# Shaping an antibody against hypoxia-inducible factor-proline dioxygenase

The target is hypoxia-inducible factor-proline dioxygenase: MVACYPGDGTGYVRHVDNPNGDGRCVTCIYYLNKNWDAKKDGGLLRIFPDGTAQFADIEPKFDRLLLFWSDRRNPHEVQPAHATRYAITVWYFDADERARAKEKYLTGEILNGFWD

The starting antibody Fv, numbered sequentially along each chain: VH: QVQLVESGAEVKKPGSSVKVSCKASGGSFHDSVFSWVRQAPGQGPEWMGGIYPVLDVAKYAPKFQGRVTITADDFAGTVYMELSSLRSEDTAMYYCAKAPDDDTARYFDVWGKGTTVTVSS VL: QSVLTQPPSVSAAPGQKVTISCSGSSSNSRIGKVSWYQQLPGTAPKLLIYDSNKRASGIPDRFSGSKSGTSATLGITGLQTGDEADYYCGTPDRSDSNIIVFGGGTKLTVL

Predicted starting complex, target first:
């Protein structure tokens, strides 16, 4: 699956890609931004690895490949960007988790919580 | 924040097909669950089907099974609904709608403004 | 498929309270968690209540919801002329063949 995000002067709030078992296990981001200047343009990816109070800032530089676990281990956010920010995101899936997530969506196994 | 915009109104002949698009913006497209809901004049809404783009899986109401196809284009941030073998009772307002960020929700917190499909000879 | 029953219309004066009921098509049919939608004339539905009794973001607290095992109620207090609309309930289909089924709607008139 491929996604592209044009910049618009806003960021993206802190989130986890796969918090609830949709099958995504590795997030792979490929950045396309030539001559990106983080001080001027912003748009850093800030990642907060689980189990630490620290974070890392990743510049969306041209030809950078970033990989991280998609689950609750890697909450991350995008700082406000002041230029159009291009990236391609690809996810790798755990086959068993993905199959369970599809079945849960198709069959409605979650309905027990809706009937109380 | 999330906005949904359906394609323009359509007039179709009986027996033809229609394909309506829904452009989503201001949110995470691939994490969202989208649905198509129609409303005939003077009637309540009627769920037609939905899609979960990250799983690449669609679910259809039994009434429309075999006539409706729902697809997503993550690159374009767009959901499509195609309804075939049109008849006059398919004349309705067609909405795209989004469930909350919980992929298990069975209600819609964001609705497009809708688009009219008119089937007449 | 008649799934949810709502009264066709209700009315009350400005400042009063109304309730709108939503029930399964048979007297013993349990219904799932209910959502309520307001549809102002010429507009798309707007979520008011989810999970039977929780207000959607930006919905004033004069809108409330409740549910028993077989029916649900939308309450509107302090009626305003701007509340004049069609109101729909929705609930999951028990078999999950439809992720949601809607009632036929209730027209609220503010007199």
């Amino acid at each position: 699956m491929v996604a592209c995000y044009p910049g618009d002067g806003t960021g993206y709030v802190r989130h986890v890609d796969n918090p609830n078992g949709d099958g995504r296990c590795v997030t792979c981001i490929y950045y396309l931004n030539k001559n990106w200047d983080a001080k001027k343009d912003g748009g850093l990816l800030r990642i907060f690895p689980d189990g630490t109070a620290q974070f890392a800032d990743i510049e969306p530089k041209f030809d950078r490949l970033l990989l991280f676990w998609s689950d609750r281990r890697n909450p991350h956010e995008v700082q406000p960007a002041h230029a159009t920010r291009y990236a391609i995101t690809v996810w790798y899936f755990d086959a068993d988790e993905r199959a369970r997530a599809k079945e849960k969506y198709l069959t409605g196994e979650i309905l027990n919580g809706f009937w109380d | 924040q999330v906005q949904l915009v359906e394609s323009g109104a359509e007039v179709k002949k009986p027996g033809s097909s229609v394909k309506v698009s829904c452009k989503a913006s201001g949110g995470s497209f691939h994490d969202s669950v989208f649905s198509w809901v129609r409303q005939a004049p003077g009637q309540g809404p009627e769920w037609m089907g939905g899609i979960y783009p990250v799983l690449d899986v669609a679910k259809y109401a039994p009434k429309f099974q075999g006539r409706v196809t729902i697809t997503a284009d993550d690159f374009a941030g767009t959901v499509y609904m195609e309804l075939s073998s049109l008849r006059s009772e398919d004349t309705a307002m067609y909405y795209c709608a989004k469930a909350p960020d919980d992929d298990t929700a069975r209600y819609f917190d964001v609705w497009g403004k809708g688009t009219t499909v008119t089937v007449s000879s | 498929q008649s799934v949810l029953t709502q009264p066709p219309s209700v009315s009350a004066a400005p400042g009063q309270k109304v309730t709108i009921s939503c029930s399964g098509s048979s007297s013993n049919s349990r219904i799932g968690k209910v959502s309520w939608y307001q549809q102002l004339p010429g507009t798309a539905p707007k979520l008011l209540i989810y999970d039977s009794n929780k207000r959607a973001s930006g919905i004033p607290d004069r809108f409330s919801g409740s549910k028993s095992g077989t029916s649900a109620t939308l309450g509107i207090t302090g009626l305003q002329t701007g509340d004049e609309a069609d109101y729909y309930c929705g609930t999951p289909d028990r078999s999950d063949s439809n992720i949601i089924v809607f009632g036929g709607g209730t027209k609220l008139t503010v007199l």

Every structure and outcome here comes from prediction, and none from measurement.

## The heavy loops and the target's tail

Is binding preserved, improved or reduced by heavy S28F/H30D with light R30G? It is predicted to be preserved, so the starting design remains the current lead. In CDR-H1, heavy Phe28 lies against target Tyr12 and His15, where serine only grazed Tyr12, and heavy Asp30 keeps the histidine's contact with target Trp91. In CDR-L1, light Gly30 gives up a hydrogen bond to the backbone of target Trp115. Gain and loss may cancel.

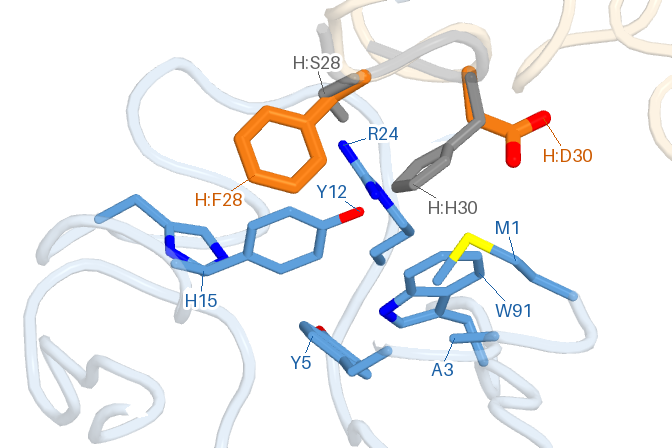
Heavy S28F/H30D near target Tyr12, His15 and Trp91, with old side chains gray, new ones orange and target residues blue. Each close-up shows one of several predicted models, with close polar atoms joined by dashes; the text goes by what most predictions agree on, which may be fewer bonds.

Does the antibody bind better with heavy Y52H? No, modelled binding is about the same. Either ring rests on target Tyr105 from this CDR-H2 position, which suggests that the smaller one covers enough of it.

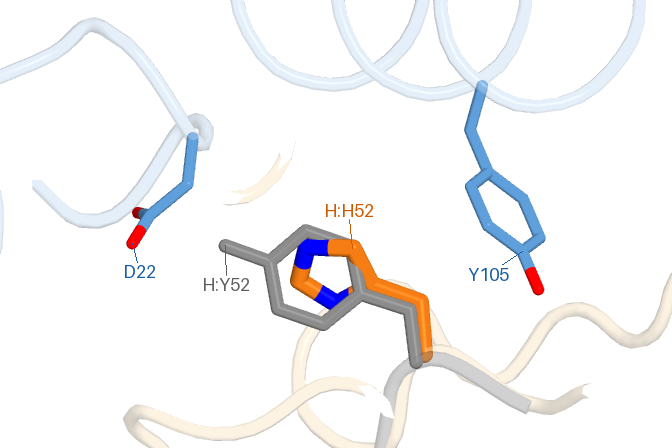
Heavy Y52H beside target Asp22 and Tyr105.

True or false: light S97T boosts affinity? False; predicted affinity stays level. Neither serine nor threonine makes a lasting contact with the target from this spot in CDR-L3.

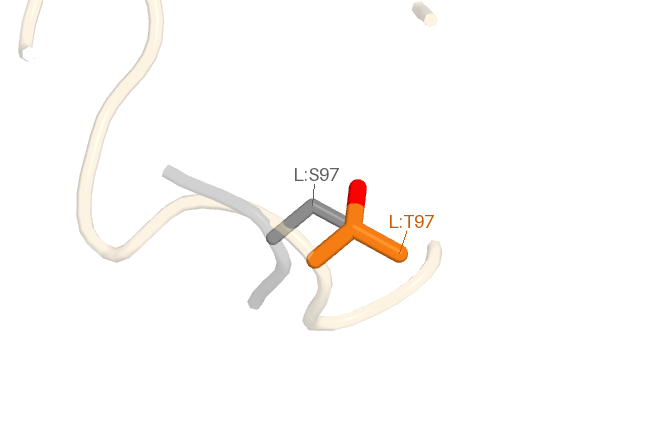
Light S97T, with no target residue near enough to be drawn.

Would dropping heavy V33G with light K33R/R94I mean missing a better binder? No, this variant is expected to bind about as well. Heavy Gly33 loses valine's contact with target Tyr105, and light Ile94 loses arginine's with Trp115. Light Arg33 keeps the main-chain hydrogen bond to target Phe114, adds a bond to the Gly113 backbone and shifts its packing to Asp116, perhaps making up the difference.

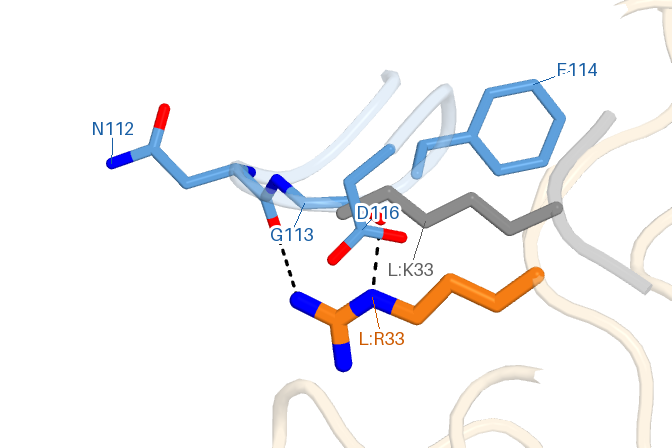
Light K33R beside target Gly113, Phe114 and Asp116.

## Around target Arg24 and His15

Where does heavy D31N/V54I with light S97T rank against the current lead? Above it in predicted binding, and all three swaps carry forward. Heavy Asp31 had a salt bridge to target Arg24 but sat near the like charge of Asp22. Neutral asparagine hydrogen-bonds to Arg24 without that repulsion. Heavy Ile54 keeps valine's contacts with target Arg24, Phe93 and Arg98 and, being one carbon larger, also reaches Asp22 and Trp91. Since light S97T was neutral alone, the heavy swaps probably matter more, though their shares cannot be separated.

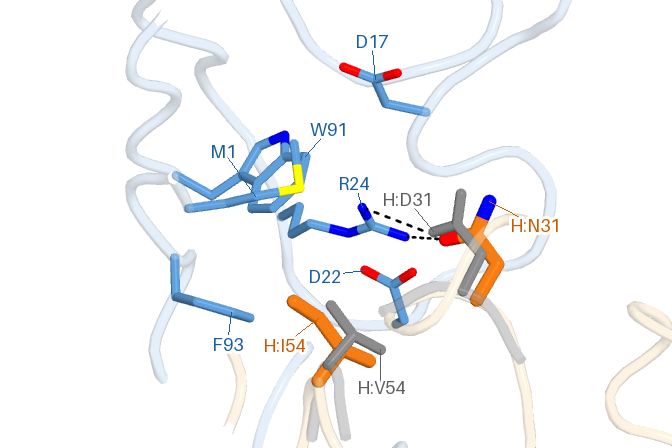
Heavy D31N/V54I among target Asp22, Arg24, Trp91 and Phe93.

Does heavy S28L preserve, improve or reduce binding? It improves computed binding, and this variant becomes the current lead. Serine only brushed target Tyr12, whereas leucine settles against His15; heavy Ile54 also picks up target Met1. Added nonpolar contact is a likely reason. Phenylalanine reached this patch earlier without a net gain, but its two companion swaps prevent a direct comparison.

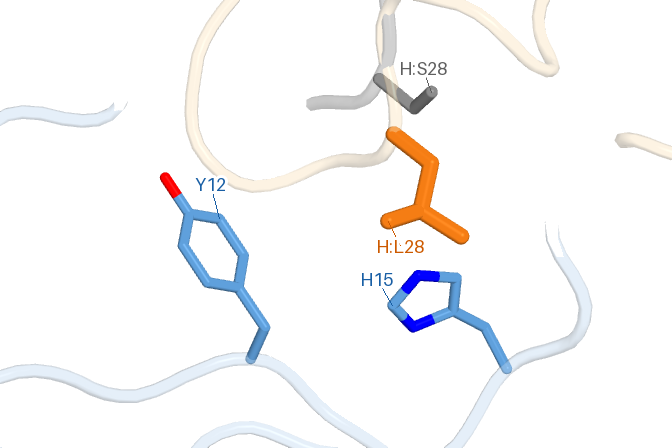
Heavy S28L beside target Tyr12 and His15.

## CDR-H3 and its neighbors along the target's helix

Does the antibody bind better with heavy P53G/D103S and light G32Y? No, it is predicted to bind worse. Heavy Ser103 forfeits the aspartate's salt bridge to target Lys104, and heavy Gly53 loses a faint touch on Met1 and may loosen its loop. Light Tyr32 gains packing against target Trp115, but neighboring light Lys33 loses its main-chain bond to Phe114. Any of the three swaps could contribute.

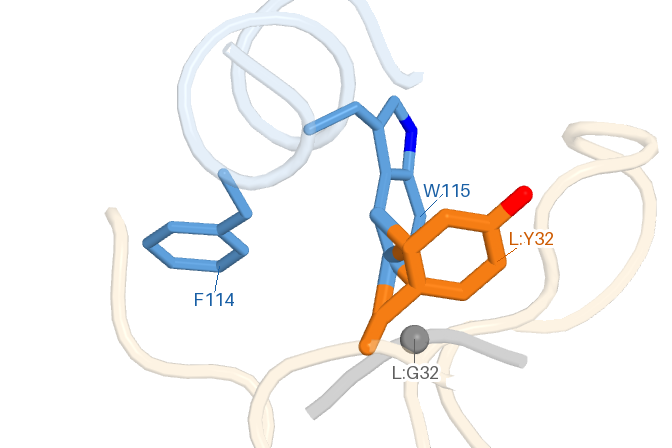
Light G32Y beside target Phe114 and Trp115.

True or false: heavy I54P/T104W with light K33Y raises affinity? True, predicted affinity goes up, and these swaps join the current lead. Heavy Thr104 in CDR-H3 hardly reached the target, while tryptophan spreads its broad ring over Ala101, Lys104 and Tyr105 of the target's helix.

Heavy Pro54 retains packing on target Arg24 and a backbone bond to Arg98 but sheds isoleucine's other contacts. Light Tyr33 still leans on target Phe114, without the main-chain bond, and heavy Tyr52 moves from target Tyr105 to hydrogen-bond with Asp22. Covering the helix plausibly outweighs the losses, though no variant tests the tryptophan alone.

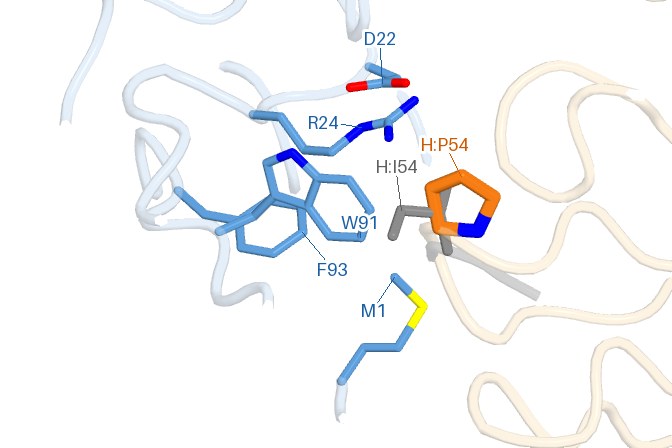
Heavy I54P among target Asp22, Arg24, Trp91 and Phe93.

If we set aside heavy G50D/Y52F with light R30K, do we miss a better binder? No, modelled binding is about the same. Heavy Asp50 keeps glycine's backbone bond to target Tyr105 and adds one through its side chain. Heavy Phe52, lacking a hydroxyl, loses hydrogen bonds to target Asp22 and Arg24 but regains Tyr105. Light Lys30 drops the arginine's salt bridge to target Asp116. It looks like an even trade.

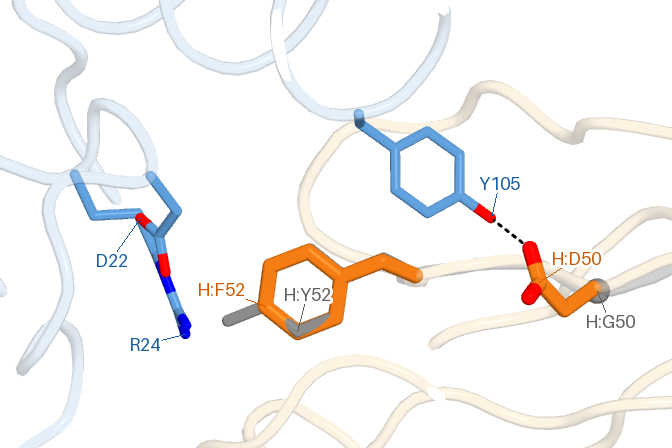
Heavy G50D/Y52F near target Asp22, Arg24 and Tyr105.

How should heavy N31V/D102V with light R94L rank against the current lead? Far below it in predicted binding. Heavy Val31 touches target Asp17 but cannot replace asparagine's hydrogen bond to the Val16 backbone. Heavy Asp102 lay against target Pro19 with a backbone bond to Asn20, and valine loses both. Light Leu94 gains packing on target Trp115. The target's loop seems to favor polar partners, although the swaps are not separated.

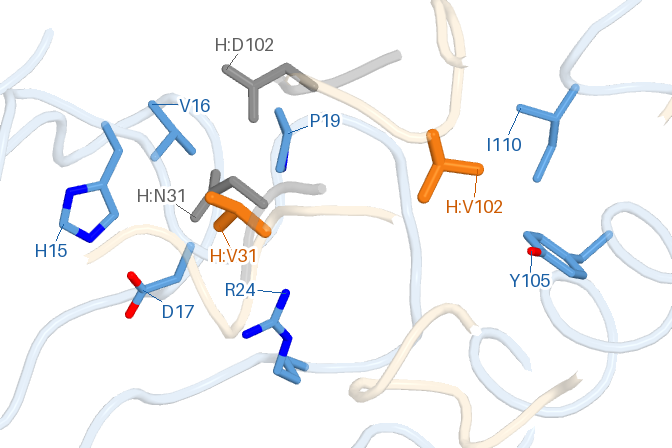
Heavy N31V/D102V with target Val16, Asp17, Pro19 and Tyr105.

## The light loops and CDR-H2, from helix to tail

Is binding preserved, improved or reduced after light G32S? Preserved, by prediction. Serine sits more closely against target Phe114 and Trp115 than glycine did. However, light Thr97 and Asn98 lose hydrogen bonds to the target backbone at Glu109 and Lys104, which may offset the gain.

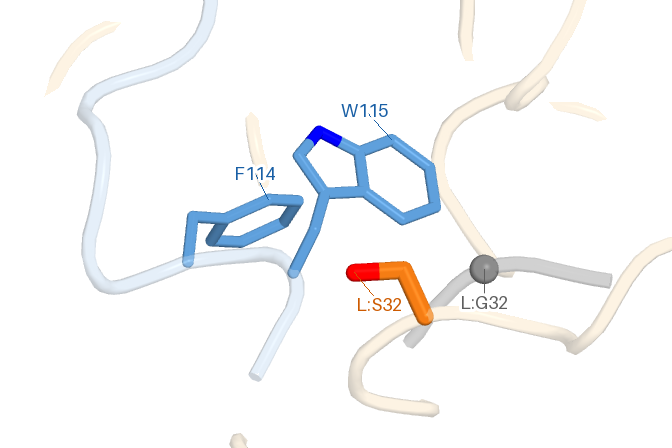
Light G32S beside target Phe114 and Trp115.

Does heavy K59R with light G32M/Y33S bind better? No, its computed binding is about the same. Heavy Arg59 still lies on target Tyr105 and Leu106 and also reaches Gly108, while its hydrogen bond moves from the backbone of Leu106 to that of Tyr105. Light Ser33 leaves target Phe114, but light Met32 covers both Phe114 and Trp115, so one position may stand in for its neighbor.

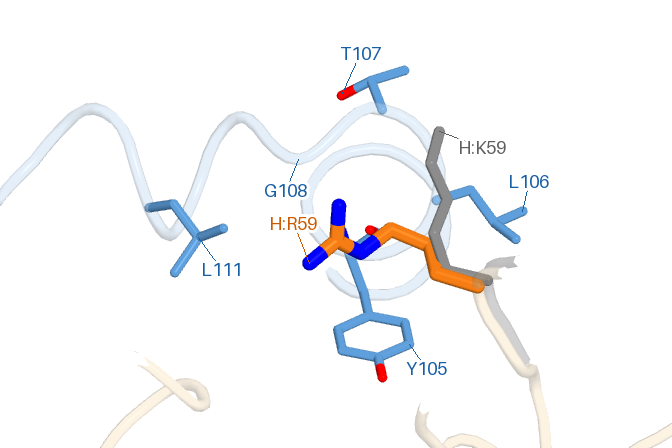
Heavy K59R near target Tyr105, Leu106 and Gly108.

True or false: heavy L55V with light Y33D/N98G boosts affinity? False; predicted affinity falls sharply. The shorter heavy Val55 keeps target Ala101 and Lys102 but no longer reaches Arg98. Light Asp33 puts a charge against target Phe114 where an aromatic ring had been. Light Gly98 loses asparagine's hydrogen bonds to the backbone of target Lys104 and Tyr105. Each is a plausible cost, and none is isolated.

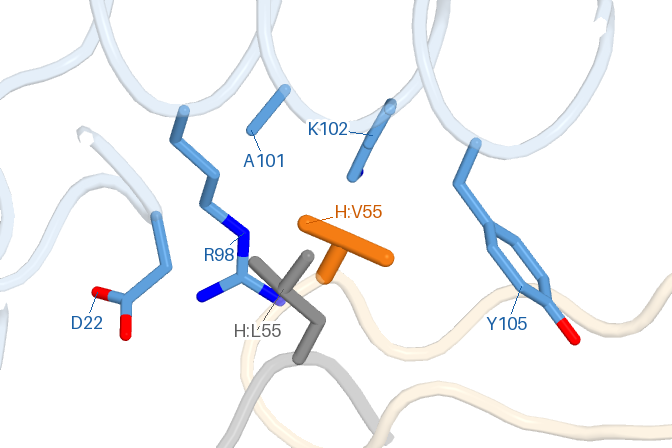
Heavy L55V beside target Arg98, Ala101 and Lys102.

Would leaving out heavy D102I with light G32S/T97I cost us a better binder? No, binding is predicted to decline. Heavy Ile102 loses target Pro19 and only skims Asn20. Light Ile97 still engages target Glu109 and adds Leu111, while light Ser32, neutral on its own, meets Phe114. Suspicion falls on heavy position 102, since both variants that make it hydrophobic fare worse, though both carry other swaps.

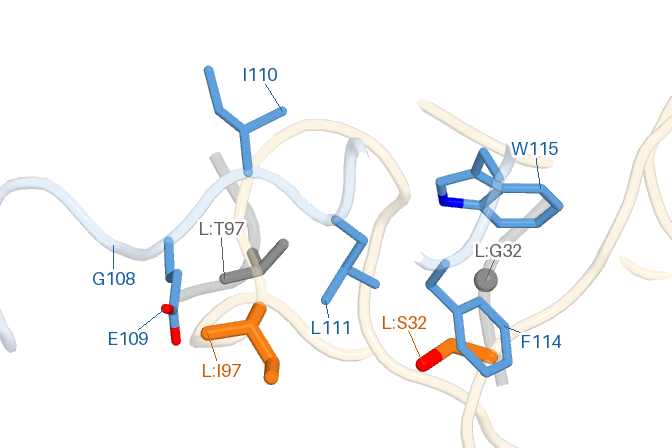
Light G32S/T97I near target Glu109, Leu111 and Phe114.

Where does heavy G50V rank against the current lead? Far below it in modelled binding. Glycine's backbone bond to target Tyr105 disappears, and valine makes no lasting contact in return. Heavy Ile51 and Lys59 also lose their holds on that tyrosine. Size alone is an unlikely explanation, because aspartate was tolerated here alongside other swaps. A branched side chain that cannot hydrogen-bond may upset the way target Tyr105 is seated.

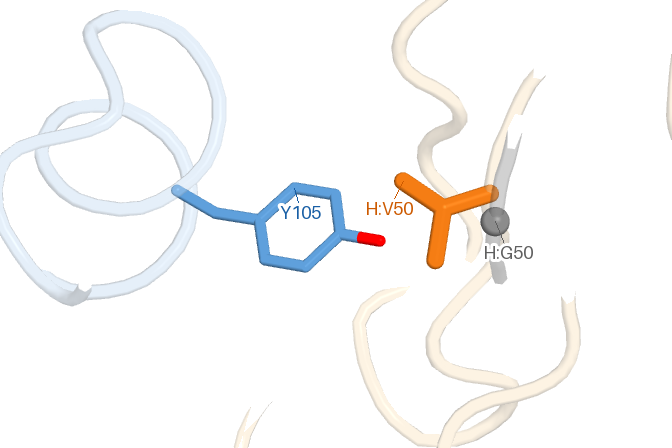
Heavy G50V beside target Tyr105.

Does light T97Q preserve, improve or reduce binding? It is expected to preserve it, leaving the current lead in place. Glutamine gives up threonine's packing and hydrogen bond at target Glu109, and light Asn98 loses its bonds to the helix. Possibly in compensation, heavy Trp104 gains target Ile110, while heavy Arg106 and light Tyr33 make new contacts with target Phe114.

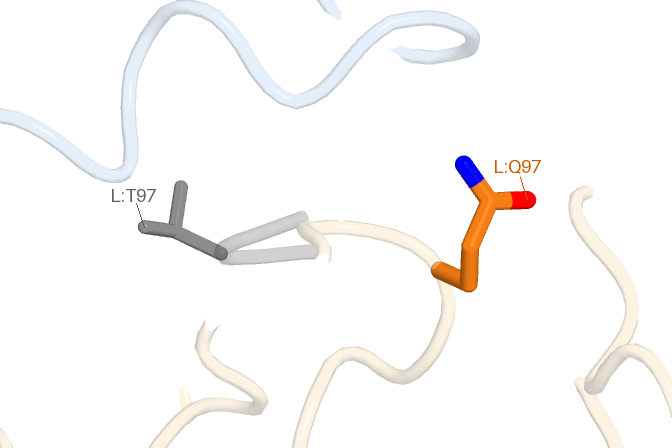
Light T97Q, with the old binder laid onto the new pose and no target residue near enough to be drawn.

## The interface as a whole

The best design carries heavy S28L/D31N/V54P/T104W and light K33Y/S97T. It is predicted to bind far better than the start, and its interface is modelled with confidence.

Its sequence is: VH: QVQLVESGAEVKKPGSSVKVSCKASGGLFHNSVFSWVRQAPGQGPEWMGGIYPPLDVAKYAPKFQGRVTITADDFAGTVYMELSSLRSEDTAMYYCAKAPDDDWARYFDVWGKGTTVTVSS VL: QSVLTQPPSVSAAPGQKVTISCSGSSSNSRIGYVSWYQQLPGTAPKLLIYDSNKRASGIPDRFSGSKSGTSATLGITGLQTGDEADYYCGTPDRSDTNIIVFGGGTKLTVL

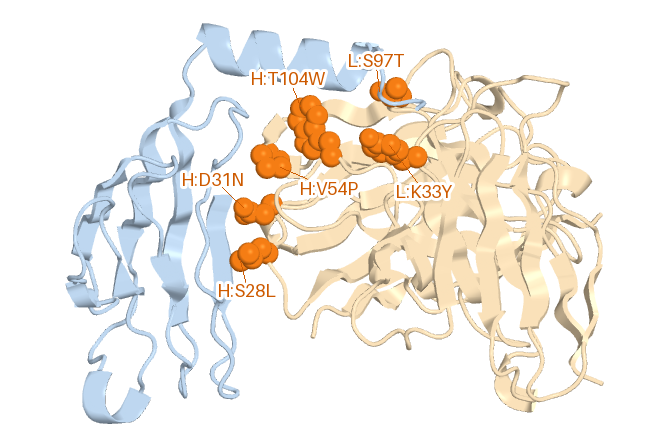
The final complex, with the target pale blue, the binder pale orange and side chains that differ from the start as orange spheres.

What, then, does this target want? Along its helix, the predictions favor broad nonpolar cover: tryptophan at heavy 104, leucine at heavy 55, and heavy Val57 and Lys59 against target Tyr105 and Leu106. Hydrogen bonds from heavy Gly50, heavy Ile51 and light Asn98 complete that hold.

On the target's loops, the predictions favor leucine at heavy 28, the only gain traced to a single swap, and polar side chains at heavy 31 and 102. Heavy Pro54 meets target Arg24, and light Tyr33 covers target Phe114, although packing on the tail can be rearranged with little predicted effect.

The clearest thing to avoid is valine at heavy 50. With less certainty, because the swaps came in groups, the predictions also disfavor branched hydrophobic residues at heavy 102, a shorter side chain at heavy 55, an acid at light 33, and the removal of heavy Asp103 or light Asn98.